The target was the TetR/AcrR family transcriptional regulator C-terminal domain-containing protein from Candidatus Protofrankia californiensis.

Target sequence: SGRFPDLFQTMWASGGKEVIEALAGRMARLAHAGHLEITDPAVAAAQFVGLVLGDLPLMTVFAPDAVTPAYRDGIAGAGVDTFLRAFGRRPPK

Starting minibinder sequence: MSKKKKEYKIEKSLRKGLFKLFIKLQIKFDELVKELEEIVKEIDKKKGSKDPGEVKEEKIEKFKKRFKKFIKSVKKDIKDFDDFLEEFIKELE

Predicted structure:
């Protein structure tokens, strides 16, 4: 796993900016419409991507048979939940 | 429709839209991680080969081409998310 992060980081630095900018634009539209609360759309976009990855790189290496459709759906649901807890609209309780 | 029921419906719709985008990106990241892991395994296998630097460079160039295709595909998923955004924001105005 020591080479995987370095190679990915190098490739991401060369092309990942476009992905972050595209996501940031859509998140800024949602924030402008009042449905997200975001200080920095690029940070929110980067954190969204981090949630999409989750533990999947680690699981693919060490426990690939555990990466089932049900596992992926669980990661996705939890990831969206976490994202909305961090950046969603927060009405008074 | 009460204010709480309307807010719940809005929140459910946003969550569903984000979940769909999350799943599309997750699948593409998972495929990329698998390809990167295969490249690392092939490099490690070739430690004793006559031209290990040449094999590494060939595999890196293959990954760069696949990474560019990945970026293009992810940008398309984000652009397709605009269909959701347009309907979501339009219905809430």
């Amino acid at each position: 796993s020591g080479r995987f992060p370095d190679l990915f980081q190098t490739m991401w630095a060369s092309g990942g900016k476009e992905v972050i900018e595209a996501l940031a634009g859509r998140m800024a539209r949602l924030a402008h419409a009042g449905h997200l609360e975001i200080t920095d759309p690029a940070v929110a976009a980067a954190q969204f991507v981090g949630l999409v990855l989750g533990d999947l790189p680690l699981m693919t290496v060490f426990a690939p048979d555990a990466v089932t459709p049900a596992y992926r759906d669980g990661i996705a649901g939890a990831g969206v939940d976490t994202f909305l807890r961090a950046f969603g609209r927060r009405p008074p309780k | 429709m009460s204010k709480k029921k309307k807010e719940y419906k809005i929140e459910k719709s946003l969550r569903k839209g984000l979940f769909k985008l999350f799943i599309k990106l997750q699948i593409k990241f998972d495929e990329l991680v698998k390809e990167l892991e295969e490249i690392v395994k092939e490099i490690d296998k070739k430690k004793g080969s006559k031209d290990p630097g040449e094999v590494k460079e060939e595999k890196i160039e293959k990954f760069k081409k696949r990474f560019k295709k990945f970026i293009k595909s992810v940008k398309k998923d984000i652009k397709d998310f605009d269909d959701f955004l347009e309907e979501f924001i339009k219905e809430l105005e």

Every structure and effect reported here rests on computational prediction rather than measurement.

The first trial introduced F29Y into the binder's first helix, where the phenylalanine lay against target W12, V49, V52 and L53. No effect on affinity was predicted, and the starting design remained the parent sequence. The tyrosine touched target L53 and P57, suggesting that a slightly more polar ring could be accommodated by changing partners.

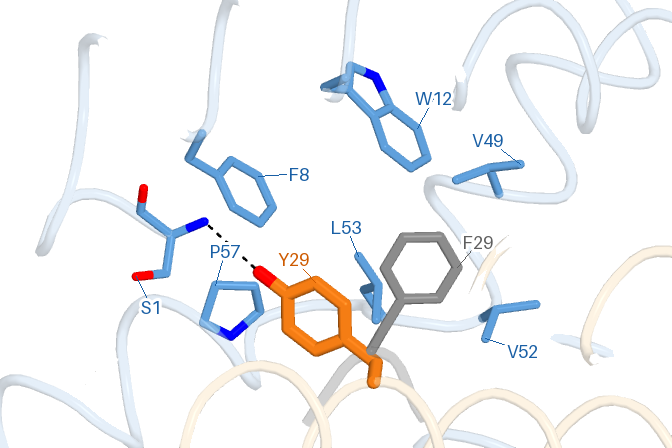
F29Y near target W12, V52, L53 and P57, with the old side chain in gray, the new one in orange and target residues in blue. Each close-up shows one of several predicted models, with close polar atoms joined by dashes; the text follows the consensus of the predictions, so the two can differ.

The second trial, F19I+Q26E+L36F+I71Q, altered residues that contacted, respectively, target A76 and G77, L56 and R72, F4, and G15 and V19. There was reason to expect weaker binding. Binder E26 lacked the glutamine's hydrogen bond to the target R72 backbone, while Q71 exchanged target V19 for hydrogen bonds to G15 and E18. Either loss could have contributed.

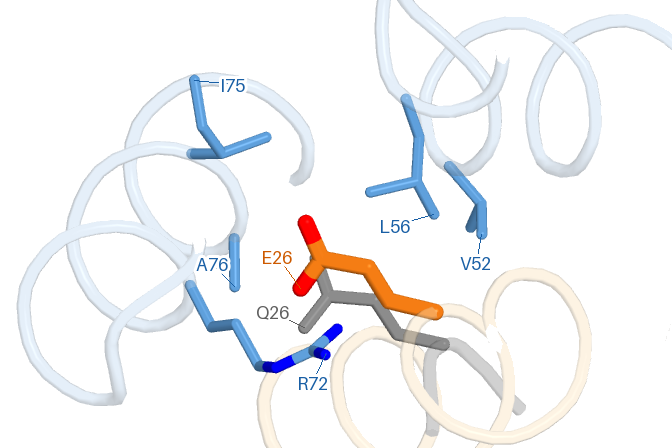
Q26E beside target L56 and R72.

In the third trial, I78R replaced a second-helix isoleucine that rested on target A22, L23 and R26. The variant likely ranked far below the parent sequence as a binder. It could not be placed reliably on the target, plausibly because a long, positive side chain suited neither the nonpolar patch nor the neighbouring arginine.

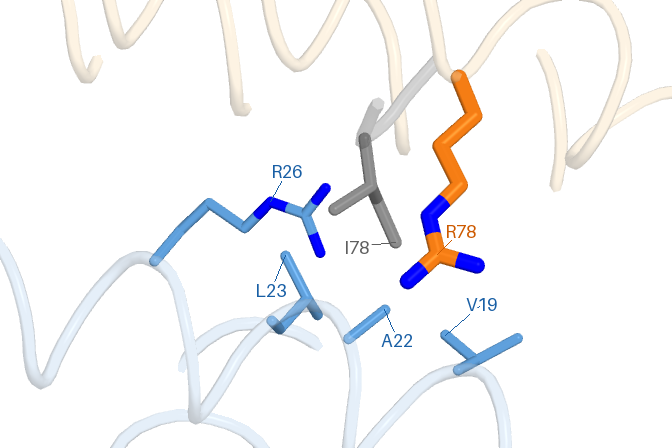
I78R laid onto the parent sequence's pose, near target A22, L23 and R26.

The fourth trial combined L21W+F29R+L36V, at positions touching target F48, the patch around W12, and F4, respectively. The combination was likely to be highly detrimental to binding. No dependable complex emerged. Burying a charge at position 29 was a possible cause, although that mutation was not tested alone.

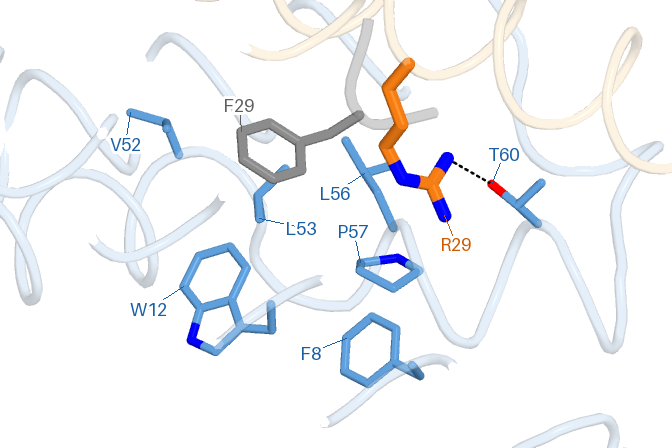
F29R with target W12, V52 and L53.

The fifth trial, F29I, removed the ring that met target W12, V49, V52 and L53. Predicted affinity worsened sharply. Of those partners, the isoleucine retained only L53. Since tyrosine had been tolerated despite also losing contacts, the site appeared to prefer a large, flat ring to a shorter, branched chain.

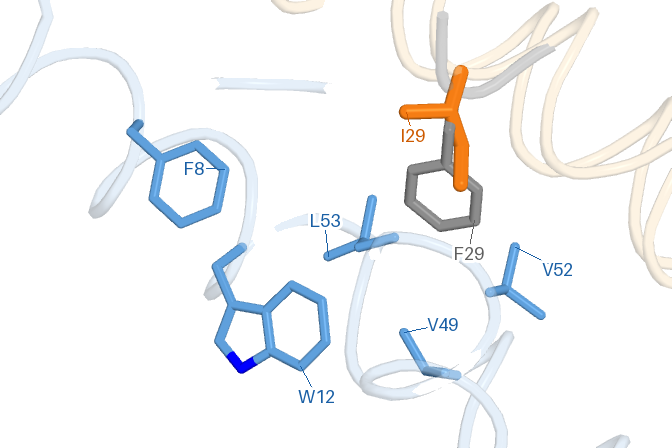
F29I facing target W12, V49, V52 and L53.

In the sixth trial, F81H changed a second-helix ring that leaned on target R26. The expected effect on affinity was strongly detrimental. Histidine made no lasting contact with the target, and the larger, more hydrophobic phenylalanine may have been needed to seat this part of the helix.

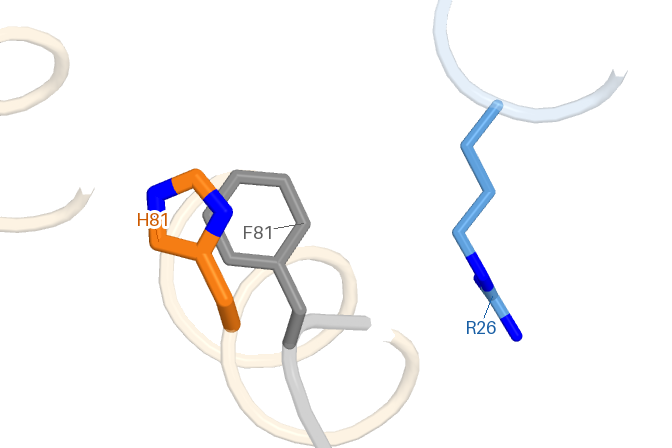
F81H next to target R26.

The seventh trial was F22Y+Q26E+F67M+I78W. Binder F22 had occupied a pocket including target F48, V52 and V80, while Q26 met target L56 and R72, F67 met M11 and W12, and I78 met A22, L23 and R26. Much weaker binding was to be expected. The binding arrangement was too uncertain to interpret, though added bulk at positions 22 and 78 may have crowded the interface.

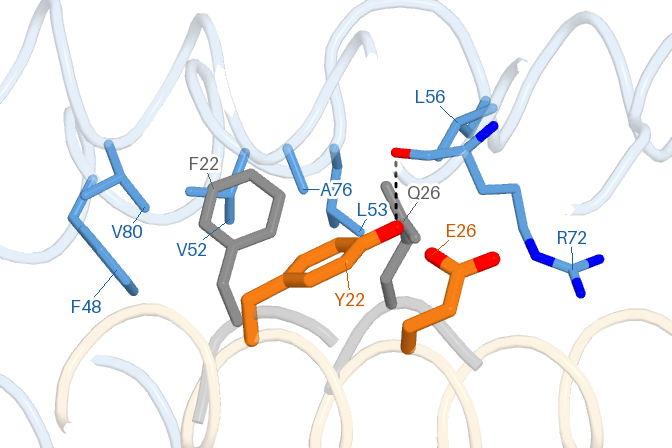
F22Y+Q26E among target F48, V52, R72 and V80.

The eighth trial, K79Q, replaced a lysine that only grazed target R26. This variant probably fell below the parent sequence as a binder. The glutamine hydrogen-bonded to target R26, but binder F81 lost its contact with that arginine, and binder Q26 its bond to the target R72 backbone. These losses may have outweighed the local gain.

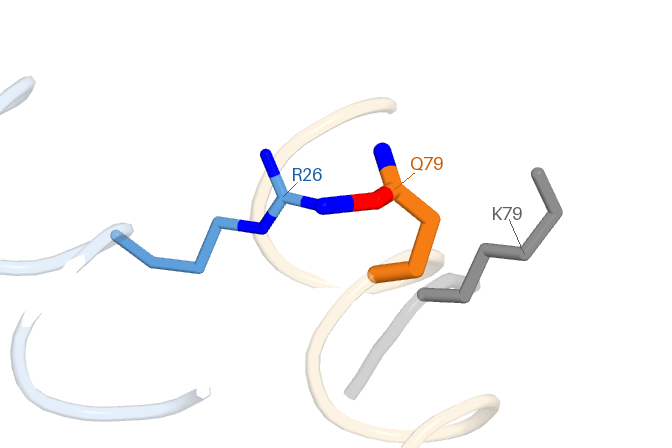
K79Q alongside target R26.

In the ninth trial, L14F enlarged a first-helix residue in contact with target L30. It was likely to be very damaging to binding. The ring reached target L30, L36 and L84, yet binder Q26, V33 and I78 all lost contacts, as though the extra bulk had shifted both helices.

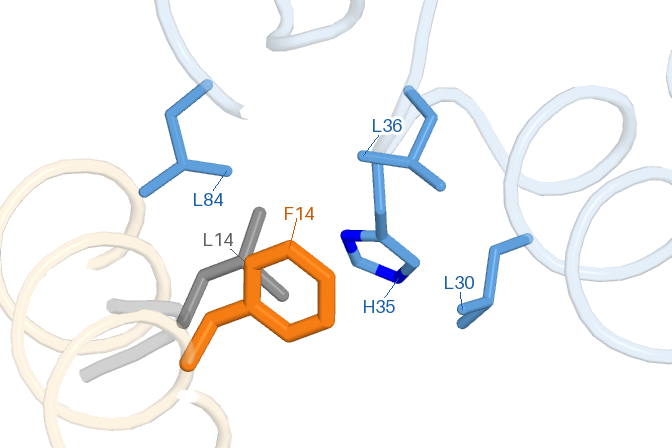
L14F amid target L30, L36 and L84.

The tenth trial, D30I, removed a first-helix aspartate that hydrogen-bonded to target T60. Predicted affinity improved, and the variant became the parent sequence. The isoleucine lay against target L56 and R72. A leucine and the aliphatic stem of an arginine offer a nonpolar surface, which probably suited a hydrocarbon better than a carboxylate that is costly to strip of water.

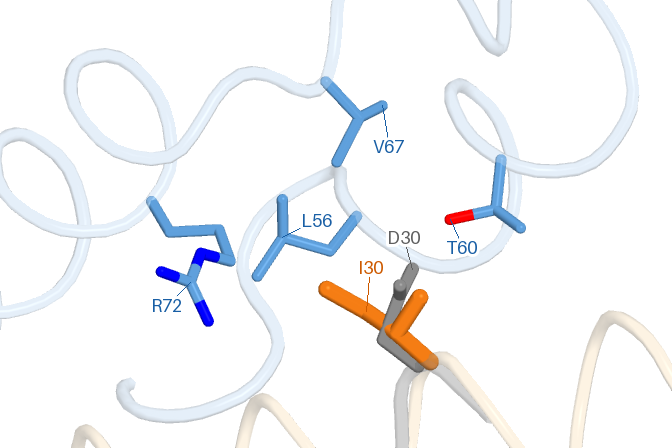
D30I with target L56, T60 and R72.

The eleventh trial added I27F+V74F+L85F, where binder I27 had touched target R72, V74 had touched V19, and L85 had touched R26 and L30. The computed effect on affinity was severely detrimental. Binder F74 gained target L23 and F85 traded R26 for H35, but F27 had no stable partner, and binder F29 and I30 lost target W12 and L56, respectively. The rings may together have disturbed existing packing.

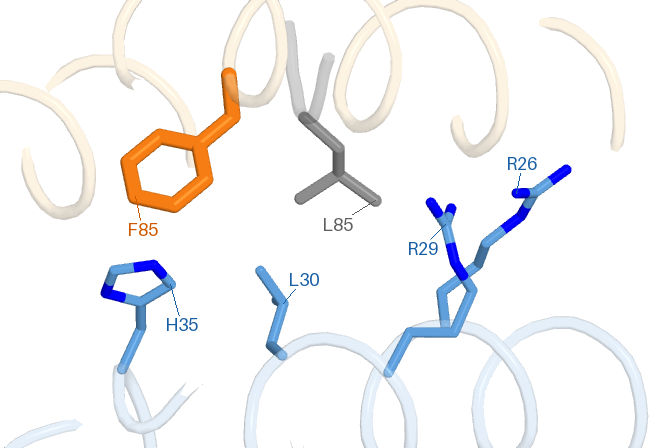
L85F near target R26, L30 and H35.

The twelfth trial was E37K+V40I+K79D+D82G. Binder E37 and V40 had contacted target V61 and F4, respectively, K79 had skimmed target R26, and D82 had formed salt bridges with R26 and R29. There was reason to expect stronger binding, and all four mutations were carried forward. Binder K37 hydrogen-bonded to the target V61 backbone, I40 stayed on F4, and D79 paired with R26, which G82 hardly reached. Relocating the negative charge may have compensated for losing D82, but no single mutation could be credited.

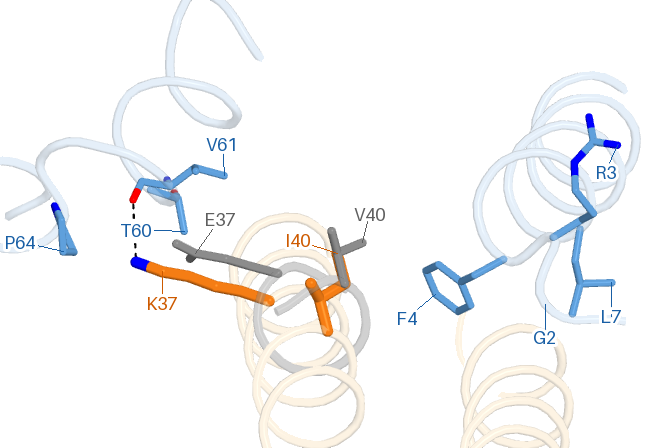
E37K+V40I beside target F4 and V61.

The thirteenth trial, I23L+I30L+I78L, exchanged isoleucines lying on target D73 and A76, L56 and R72, and A22 and L23, respectively. The result likely ranked below the parent sequence as a binder. Position 23 kept its partners, but position 30 moved from target L56 to V67 and position 78 lost target A22. With hydrophobicity almost unchanged, side-chain branching seemed to matter.

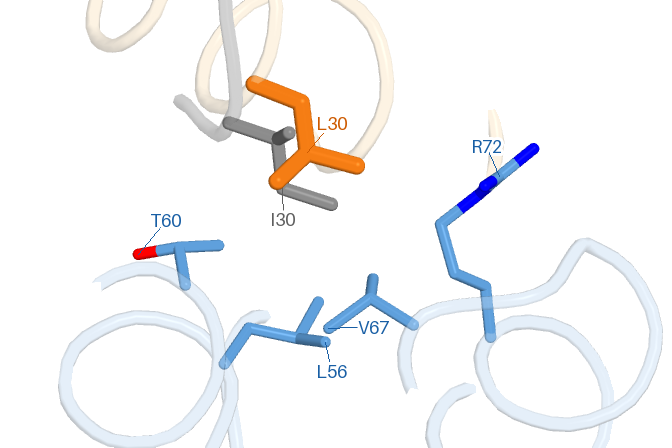
I30L among target L56, V67 and R72.

In the fourteenth trial, I10L+L18Y+E86S altered a contact with target H35, a leucine nestled among target F48, V80, F83 and L84, and salt bridges to target R26 and R29. The set was likely to impair binding greatly. Binder L10 and S86 had no persistent partners, whereas Y18 kept the leucine's. A hydroxyl in a nonpolar pocket and the lost charge pairing were both plausible causes.

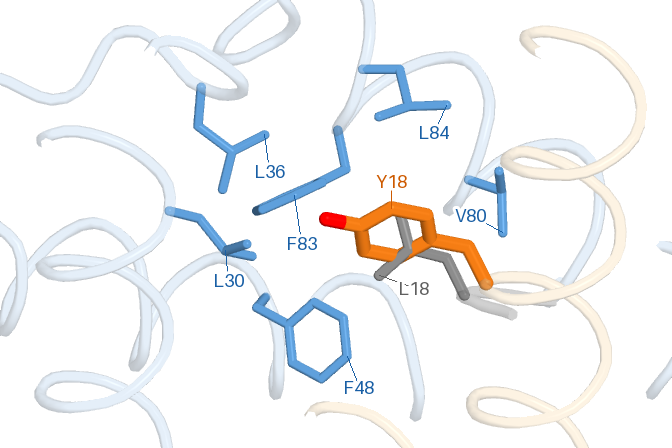
L18Y with target F48, V80, F83 and L84.

The fifteenth trial was E11Q+F22A+L32I. Binder E11 had brushed target R89, F22 had contacted target F48, L51, V52, A76, G79 and V80, and L32 had no consistent partner. Modelled affinity improved, and this variant became the parent sequence. Binder Q11 hydrogen-bonded to the target H35 backbone, A22 retained target V52 and A76, and I32 just reached target F8. Binder E7 also bonded to target H35, and L25 gained F48. Removing the ring may have let the helix settle differently, although its contribution could not be separated from the others.

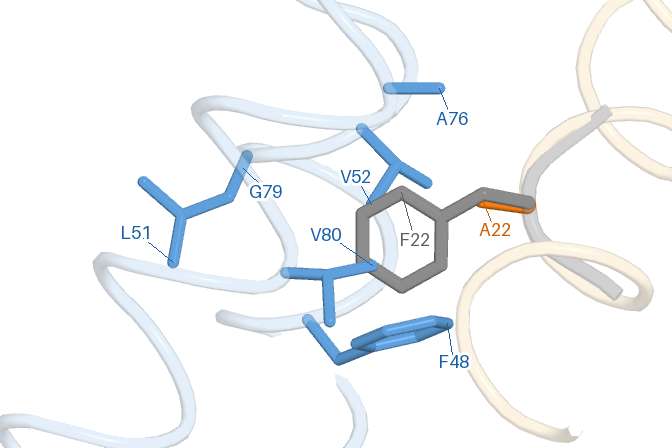
F22A facing target F48, V52, A76 and V80.

The sixteenth trial, V33F+I78M+E86K, replaced a valine on target F4, P57 and T60, an isoleucine on target V19, A22 and L23, and the glutamate paired with target R26 and R29. The predicted effect on affinity was detrimental. Binder F33 lost target F4, M78 lost target V19, and K86 formed no stable contact. Reversing the charge beside two arginines probably contributed.

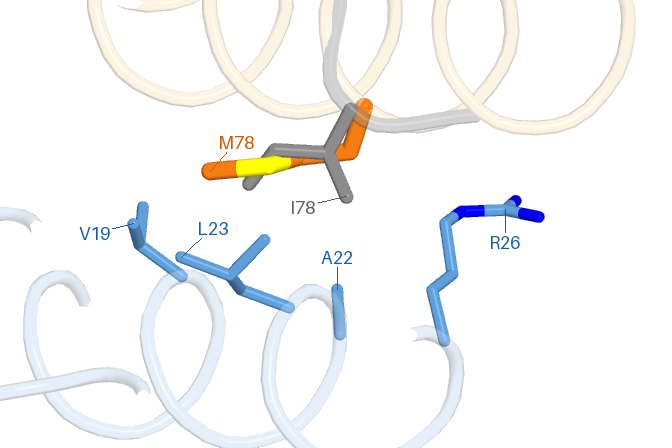
I78M near target V19, A22 and L23.

The seventeenth trial, I39M, changed a first-helix residue without a regular target partner. Binding was expected to be neither stronger nor weaker, and the mutation was not retained. Methionine only brushed target L7, presumably too lightly to matter.

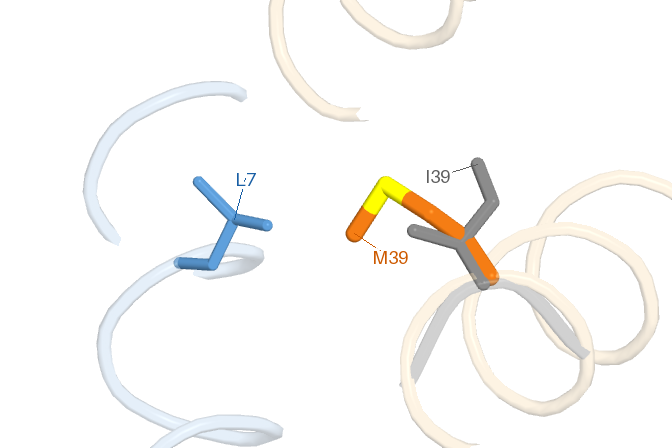
I39M next to target L7.

The eighteenth trial was E7Q+L18F+L21E+A22L. Binder E7 had bonded to target H35, L18 had filled the pocket around target F83, L21 had touched F48, and A22 had touched V52 and A76. The variant likely ranked far below the parent sequence as a binder. Binder F18 and L22 broadened their contacts, but Q7 moved to target R89, and both E21 and L25 lacked contact with target F48. Crowding, or a charge beside that ring, could have been responsible.

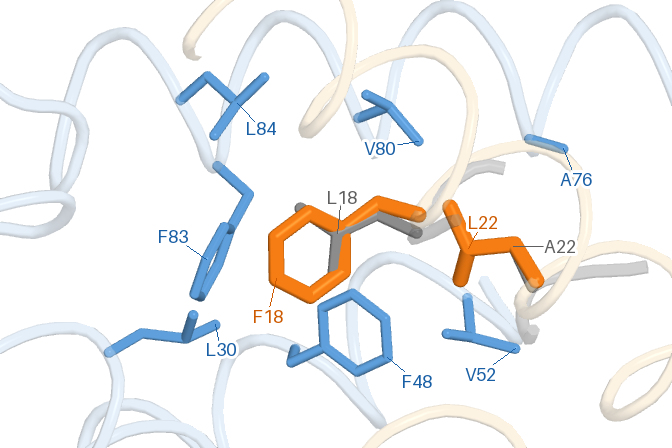
L18F+A22L amid target F48, V52, V80 and F83.

In the nineteenth trial, Q26A shortened a residue that lay on target L56 and R72 and hydrogen-bonded to the backbones of V52 and R72. It was likely neutral for binding and was not kept. Alanine touched only target R72, while binder I27 and I30 gained target R72 and V67, respectively. The hydrogen bonds were perhaps worth little in this background, or were offset by the new packing.

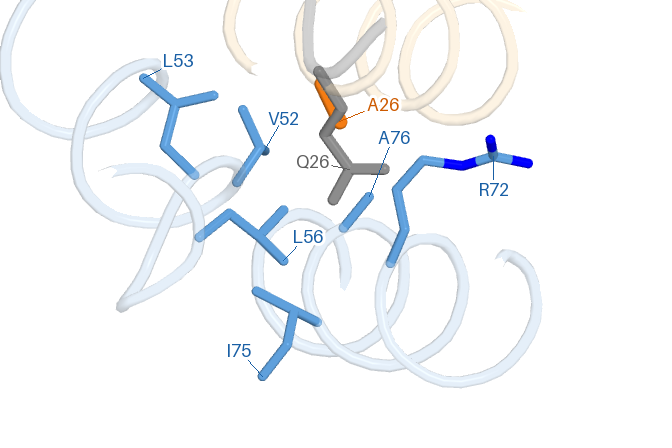
Q26A beside target V52, L56 and R72.

The best design overall came from the fifteenth trial and carried E11Q+F22A+D30I+L32I+E37K+V40I+K79D+D82G. It was predicted to bind far better than the starting design, with a confidently modelled interface.

Final sequence: MSKKKKEYKIQKSLRKGLFKLAIKLQIKFIEIVKELKEIIKEIDKKKGSKDPGEVKEEKIEKFKKRFKKFIKSVKKDIDDFGDFLEEFIKELE

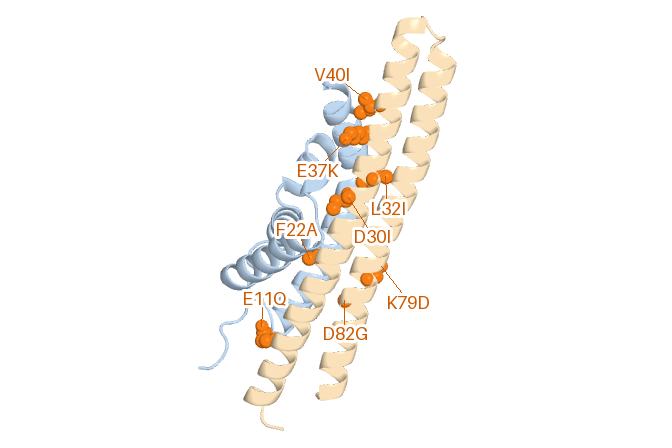
The whole final complex, with the target in pale blue, the binder in pale orange and side chains that differ from the start as orange spheres.

Taken together, the predictions favored a closely fitted hydrophobic face spanning both binder helices. On the first, this meant leucines at 14, 18 and 21 against target L36, F83 and F48, an aromatic ring at 29 near target W12 and L53, and isoleucine at 30 against target L56 and R72. Alanine sufficed at 22, alongside its accompanying mutations, and was tolerated at 26. On the second, they favored isoleucine at 78 against target V19, A22 and L23, and phenylalanine at 81. Around this face, the preferred design placed hydrogen-bonding residues at 7 and 11 beside target H35, and acidic residues at 79, 83 and 86 opposite target R26 and R29.

The predictions disfavored phenylalanine at binder position 14, isoleucine at 29, arginine at 78 and histidine at 81. Less directly, the combined mutations argued against placing charges or extra bulk in the hydrophobic face and against removing the acid at 86. Additional contacts alone were a poor guide to predicted affinity.